Side-chain replacements in a nanobody against a DUF3572 domain-containing protein

The target, a DUF3572 domain-containing protein from a Hyphomicrobiales bacterium: MKVVNRLKVPRTKSGLNFQEAETVGAAGFSFLASEPEYFSRFASITGIDLSDVAETAGTREFLGGVLEYLMNDESLLLSFCQNNNFQPASVRSAQLILSGNNSEH

The starting nanobody: QVQLVESGGGLVQAGGSLRLSCGASGTTSSILVTGWYRQASGKQRELVASILSSGFTNYADSVKGRFTISRDNAKNTVYLQMNSLKPEDTAVYYCKANTLRDGDVNAYWGQGTQVTVSS

Co-folded model of the target and the binder:
Amino acid sequence: MKVVNRLKVPRTKSGLNFQEAETVGAAGFSFLASEPEYFSRFASITGIDLSDVAETAGTREFLGGVLEYLMNDESLLLSFCQNNNFQPASVRSAQLILSGNNSEH
Amino acid sequence: QVQLVESGGGLVQAGGSLRLSCGASGTTSSILVTGWYRQASGKQRELVASILSSGFTNYADSVKGRFTISRDNAKNTVYLQMNSLKPEDTAVYYCKANTLRDGDVNAYWGQGTQVTVSS
Repeated sequence: MKVVNRLKVPRTKSGLNFQEAETVGAAGFSFLASEPEYFSRFASITGIDLSDVAETAGTREFLGGVLEYLMNDESLLLSFCQNNNFQPASVRSAQLILSGNNSEH
Repeated sequence: QVQLVESGGGLVQAGGSLRLSCGASGTTSSILVTGWYRQASGKQRELVASILSSGFTNYADSVKGRFTISRDNAKNTVYLQMNSLKPEDTAVYYCKANTLRDGDVNAYWGQGTQVTVSS
């Protein structure tokens, strides 16, 4: 008799691939850029100049920095996650992938 | 609760090189960004370069291609390699660290180190 297939807790493949992590990072930047107050504070703290962002906004280190900034402000992080339907754990995973904090290949 | 100690400033001829060091101590785990600023006599302090804990670097236009910011996490030290120095680079150089924890930002400054570039 075949037992009704009870799914094991789904094993996530690392949770995110690199392209998915970049999508989360880009959403993080868009979220900061959506409100002048958010972006102004981010720029003031990091020293990043908006005029240079077009050349750098696609880099993994930039997007990883955006997510790290969000993760150090719980209220802002939760607002970001609600706006974009992300879970905070997924944001952490994306940040780690983009920052290269994973073990070597 | 972060202390920053700069070193490596001095007098150098135009075209020369210097490497500035910024050693951090204290509760350094909350540092989000470390940057080098400079202030020439009679001018406002300006950002020269910054490095995020993620590794992202940012440079003022006036130093791009000549200066390189880097970090050694094991030593809690941020470096500014300054090549092809010009008299216009003469200034007091300051290290700054911003910490961010639970939305609270704090800034910590070093005492500054003089860089003088003679023509």

The site is mostly helical. Nonpolar surface from target Ile45, Thr46, Ile48, Phe62, Gly65 and Tyr69 lies alongside acidic Asp52, Glu61 and Glu68, and the binder meets it with all three of its binding loops, CDR1 to CDR3. Numbering is sequential along each chain and follows no antibody scheme. Every structure and binding effect described here is computed, not measured.

The first variant changes binder aspartate 102 to glycine in CDR3, where Asp102 shares a backbone-to-backbone hydrogen bond with target Asn72. Predicted affinity falls relative to the starting design. The bond survives, so the cost may lie in a more flexible loop.

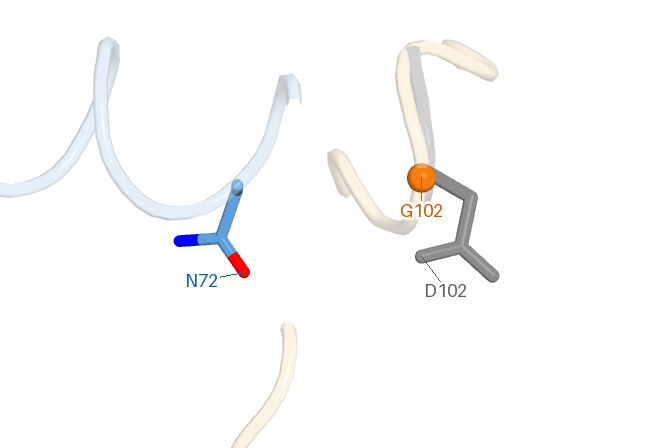
Aspartate 102 to glycine beside target Asn72, with the old side chain gray, the new orange and the target blue. These views use one predicted model apiece and draw its polar contacts as dashes; the description keeps to bonds found in a majority of the models.

Neighboring Gly103 hydrogen-bonds through its backbone to target Arg41 and to the backbone of Asn72. Changing glycine 103 to serine ranks worse. Serine keeps the Arg41 bond but trades Asn72 for target Asp73, perhaps because a side chain shifts the turn.

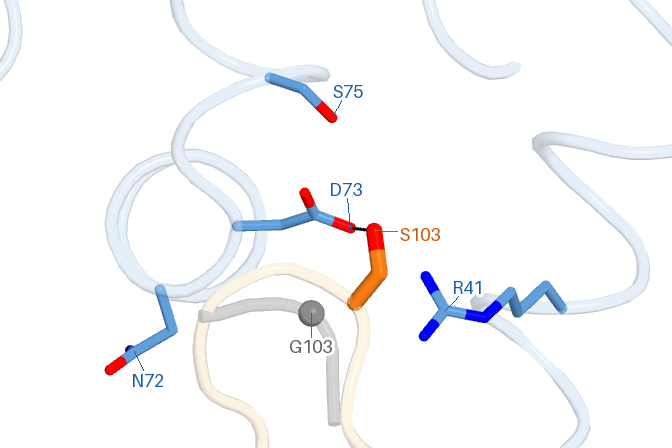
Glycine 103 to serine, with target Arg41, Asn72 and Asp73.

Aspartate 102 to threonine returns to the residue whose backbone pairs with target Asn72. The calculation strongly disfavors it and finds no reliable pose. A side chain that branches next to the backbone may suit this turn poorly.

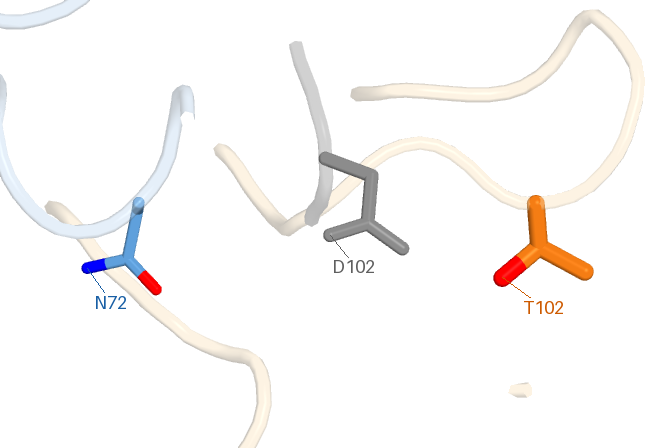
Aspartate 102 to threonine, overlaid on the earlier pose beside target Asn72.

At the same Asn72 contact, aspartate 102 to alanine ranks far worse, and the binder's placement is uncertain. Alanine is unbranched, so the broader explanation may be a backbone shape that aspartate and glycine adopt more easily than alanine or threonine.

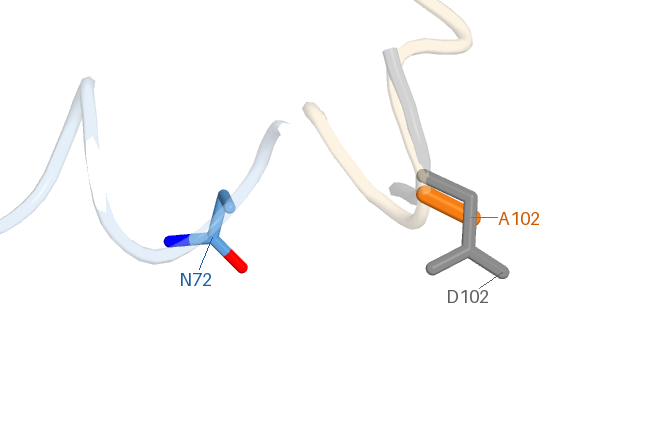
Aspartate 102 to alanine, with target Asn72.

In CDR2, Phe56 rests against target Ile48, Thr56, Glu61 and Phe62. With phenylalanine 56 to methionine, predicted affinity falls sharply and no dependable complex emerges. A flexible chain, although hydrophobic, probably cannot stand in for the flat ring.

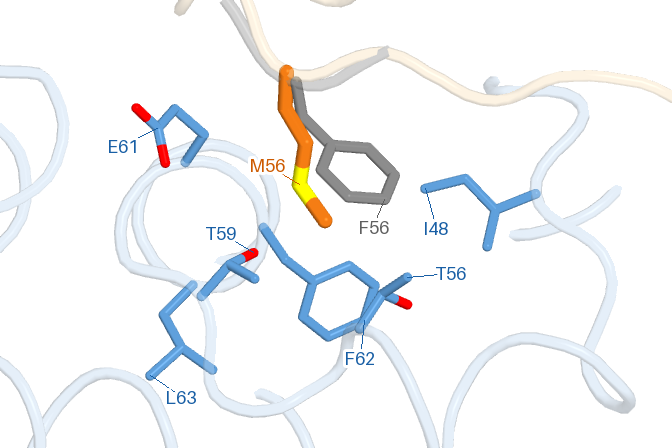
Phenylalanine 56 to methionine, overlaid on the earlier pose near target Ile48, Thr56 and Phe62.

Leucine 100 to arginine alters a CDR3 residue lying against target Tyr69 and Asn72. It is strongly disfavored, leaving the pose unresolved. A long, charged side chain may be hard to accommodate here, particularly near target Arg41.

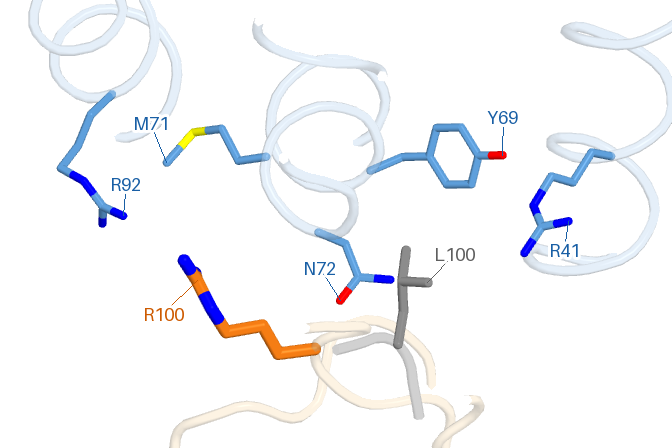
Leucine 100 to arginine, with target Arg41, Tyr69 and Asn72.

Still on the starting design, valine 105 to proline changes a CDR3 contact with target Ile45. Predicted affinity rises, and this variant becomes the running best. Proline keeps the Ile45 contact. Elsewhere, binder Ser54 gains packing against target Gly64, while binder Val33 loses Ile45 and binder Ser50 loses its bond to the Thr46 backbone. These exchanges do not clearly explain the gain, which may come from a stiffer loop.

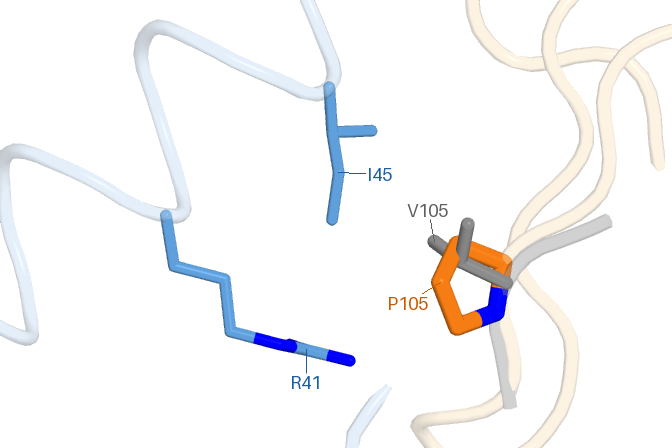
Valine 105 to proline, with target Arg41 and Ile45.

In this running best, CDR2 Asn58 only grazes target Gly47, Ile48, Asp49 and Asp52. Asparagine 58 to arginine ranks better and is carried forward. Arginine hydrogen-bonds to the Gly47 backbone, lies against Ile48 and forms salt bridges with both aspartates. Its reach and positive charge appear well matched to this acidic edge.

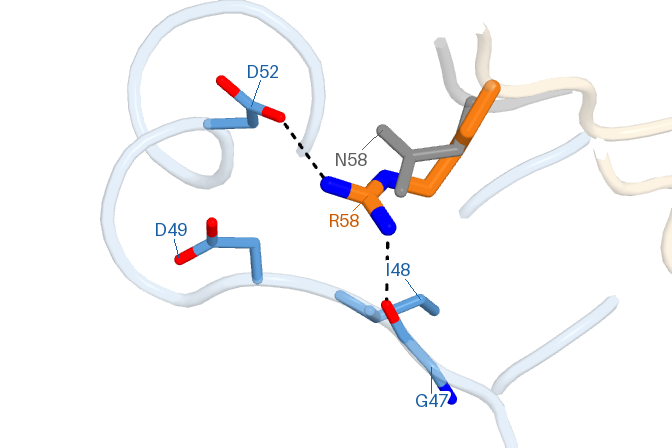
Asparagine 58 to arginine, with target Gly47, Ile48, Asp49 and Asp52.

Phenylalanine 56 to histidine replaces the ring that covers target Ile48, Thr56, Glu61 and Phe62. The ranking is about level, and phenylalanine stays. Histidine loses Ile48 but keeps the others, suggesting that a smaller, more polar ring suffices.

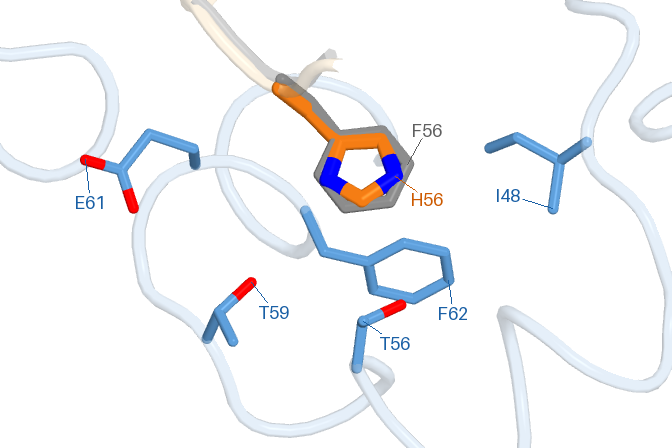
Phenylalanine 56 to histidine, with target Ile48, Thr56, Glu61 and Phe62.

Ser54 in CDR2 hydrogen-bonds to the backbones of target Glu61 and Gly65, touches Gly64, and bonds to Glu68 through its own backbone. Changing serine 54 to asparagine makes predicted affinity fall steeply. Of these contacts only the Glu61 bond remains, although binder Arg58 gains packing against target Gly47. Asparagine is probably too large to sit so close to the helix.

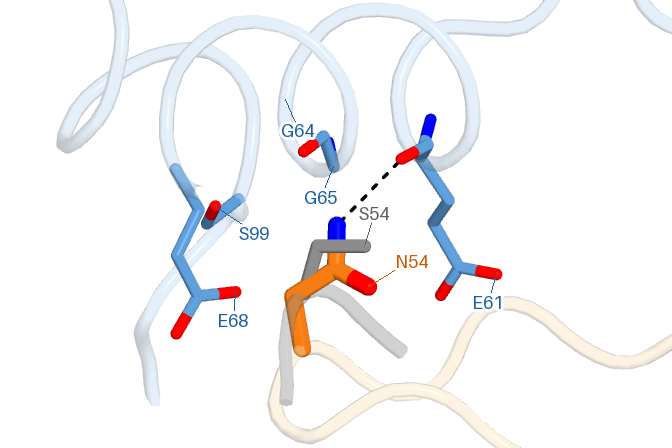
Serine 54 to asparagine, with target Glu61, Gly64, Gly65 and Glu68.

Phenylalanine 56 to tryptophan enlarges the ring facing target Ile48, Thr56, Glu61 and Phe62. Predicted affinity is essentially unchanged, so the running best stands. Tryptophan keeps those contacts and adds target Asp52, but binder Arg58 loses its contact with Ile48, which may offset the addition.

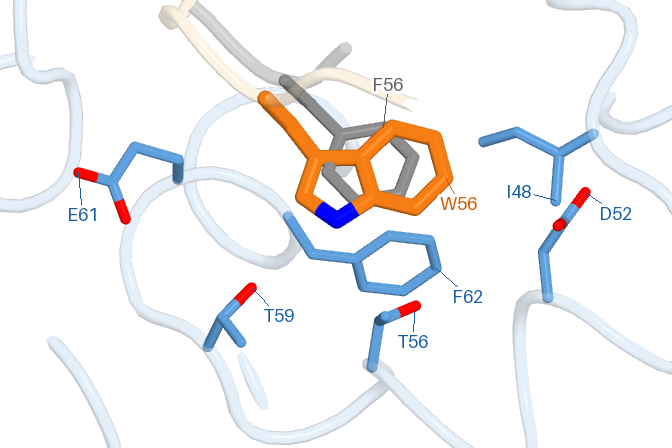
Phenylalanine 56 to tryptophan, with target Ile48, Asp52, Thr56 and Phe62.

Leucine 100 to methionine revisits the contact with target Tyr69 and Asn72. The calculation has no clear preference, and leucine is retained. Methionine holds both contacts and reaches target Ile45. Set beside the arginine result, this suggests that the position needs an uncharged, hydrophobic chain.

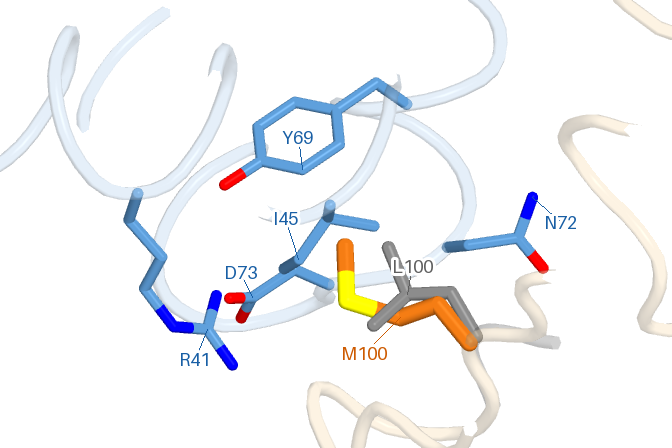
Leucine 100 to methionine, with target Ile45, Tyr69 and Asn72.

Phenylalanine 56 to isoleucine offers a branched chain in place of the ring on target Ile48, Thr56, Glu61 and Phe62. It ranks far worse, without a trustworthy pose. As with methionine at this position, hydrophobicity alone seems insufficient.

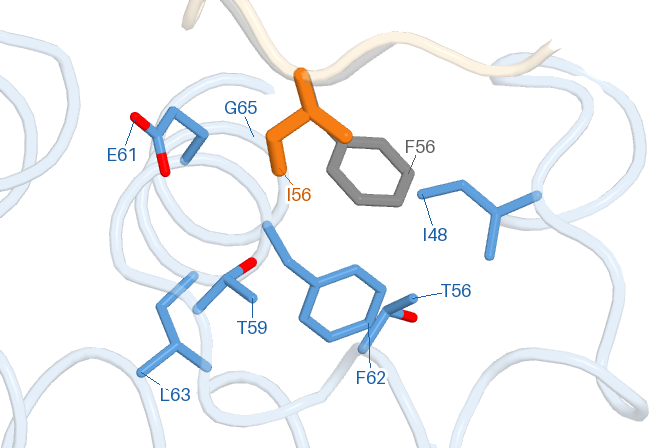
Phenylalanine 56 to isoleucine, overlaid on the earlier pose near target Ile48, Thr56 and Phe62.

In CDR1, Ile31 makes only marginal contact with target Glu68. Isoleucine 31 to lysine is strongly disfavored by the calculation. Lysine finds no stable partner despite that glutamate, and binder Arg58 loses its packing against target Ile48. The contacts do not explain so large a penalty.

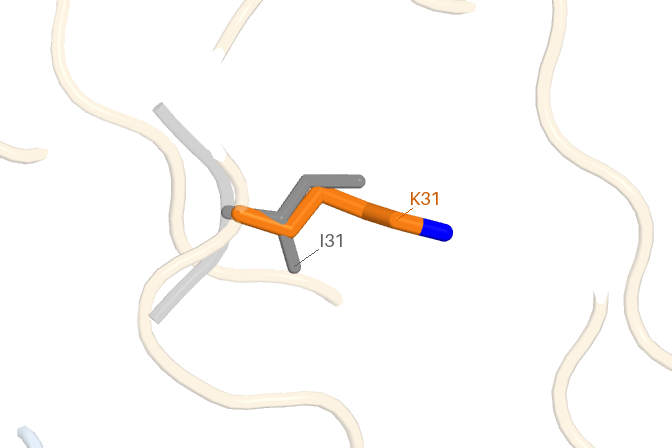
Isoleucine 31 to lysine, with no target residue close enough to draw.

Leu52 in CDR2 now sits lightly over target Thr46, Ile48 and Gly65. On changing leucine 52 to glutamate, predicted affinity falls a long way, and the binder cannot be placed with confidence. Burying a charge against this largely nonpolar patch is the likely cost.

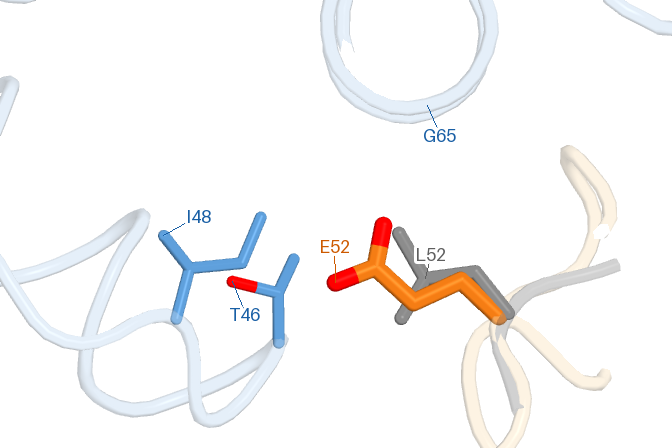
Leucine 52 to glutamate, overlaid on the earlier pose near target Thr46, Ile48 and Gly65.

Phenylalanine 56 to glycine removes the side chain that meets target Ile48, Thr56, Glu61 and Phe62. The variant ranks far worse. Glycine merely brushes Glu61 and Phe62, while target Ile48 gains packing from binder Leu52 and loses it from Arg58. Much of the ring's footprint is presumably left uncovered.

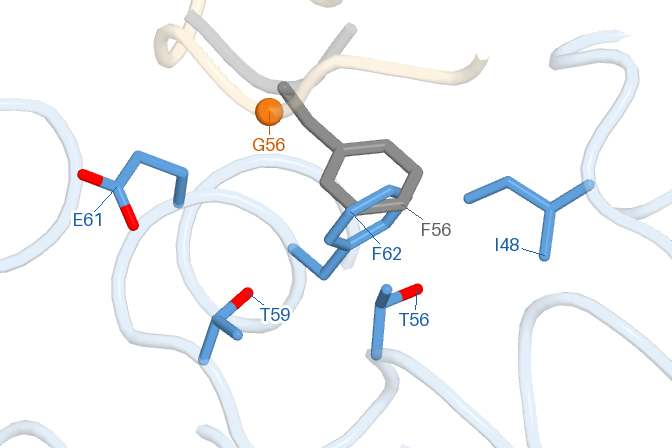
Phenylalanine 56 to glycine, with target Ile48, Thr56, Glu61 and Phe62.

Phenylalanine 56 to serine presents a small polar group to that same target patch. The calculation disfavors it heavily and settles on no clear pose. This again points to a need for an aromatic ring.

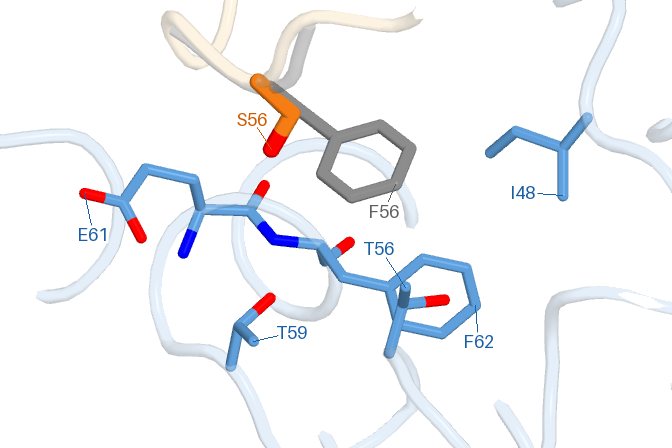
Phenylalanine 56 to serine, overlaid on the earlier pose near target Ile48, Thr56 and Phe62.

Leucine 32 to phenylalanine enlarges a CDR1 side chain that leans on target Glu68 and Tyr69. Predicted affinity falls. The ring keeps both contacts and adds target Ile45, Thr46 and Gly65, and binder Val33, Leu47 and Ser50 regain contacts with target Ile45, Gly47 and Thr46, respectively. However, binder Asn98 loses its hydrogen bond to the Ile45 backbone. The extra bulk may shift the binder at a cost that the added packing does not repay.

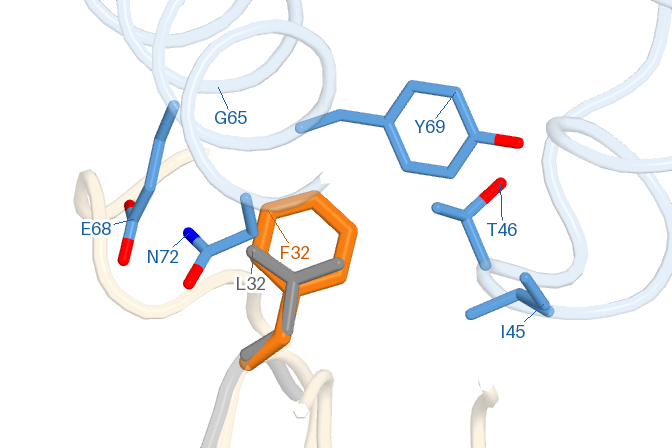
Leucine 32 to phenylalanine, with target Ile45, Thr46, Glu68 and Tyr69.

Leucine 52 to tryptophan enlarges the CDR2 side chain that skims target Thr46, Ile48 and Gly65. Predicted affinity rises, making this the running best. Tryptophan packs against all of these and reaches target Phe42 and Phe62. It probably fills a hydrophobic hollow that leucine underfills and glutamate does not suit.

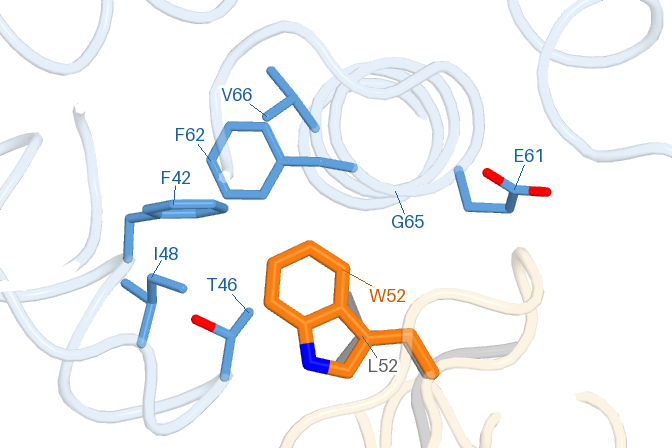
Leucine 52 to tryptophan, with target Phe42, Thr46, Ile48, Phe62 and Gly65.

The best design overall combines Trp52, Arg58 and Pro105. It ranks far better than the start, and its interface is predicted with confidence. In this model, Arg58 keeps the salt bridge to target Asp52 but not the one to Asp49.

Its sequence: QVQLVESGGGLVQAGGSLRLSCGASGTTSSILVTGWYRQASGKQRELVASIWSSGFTRYADSVKGRFTISRDNAKNTVYLQMNSLKPEDTAVYYCKANTLRDGDPNAYWGQGTQVTVSS

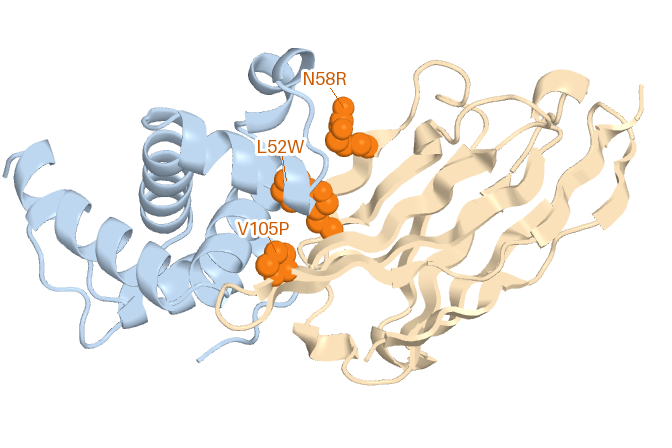
The final complex, with the target pale blue, the binder pale orange and the replaced side chains as orange spheres.

Against this target, the predictions favor a CDR2 with two aromatic side chains on the patch around target Ile48 and Phe62. Binder position 52 does best with tryptophan, while position 56 accepts phenylalanine, histidine or tryptophan about equally. Beside them, the calculation favors a small serine at 54 against the target helix and an arginine at 58 toward the acidic edge. In CDR3 it favors leucine or methionine at 100 against target Tyr69, Asp102 and Gly103 for backbone pairing with target Asn72, and proline at 105 against target Ile45. The predictions argue against nonaromatic residues at 56, added bulk at 32, 54 or 103, and the charged replacements tried at 31, 52 and 100. Additional contacts alone do not ensure higher predicted affinity.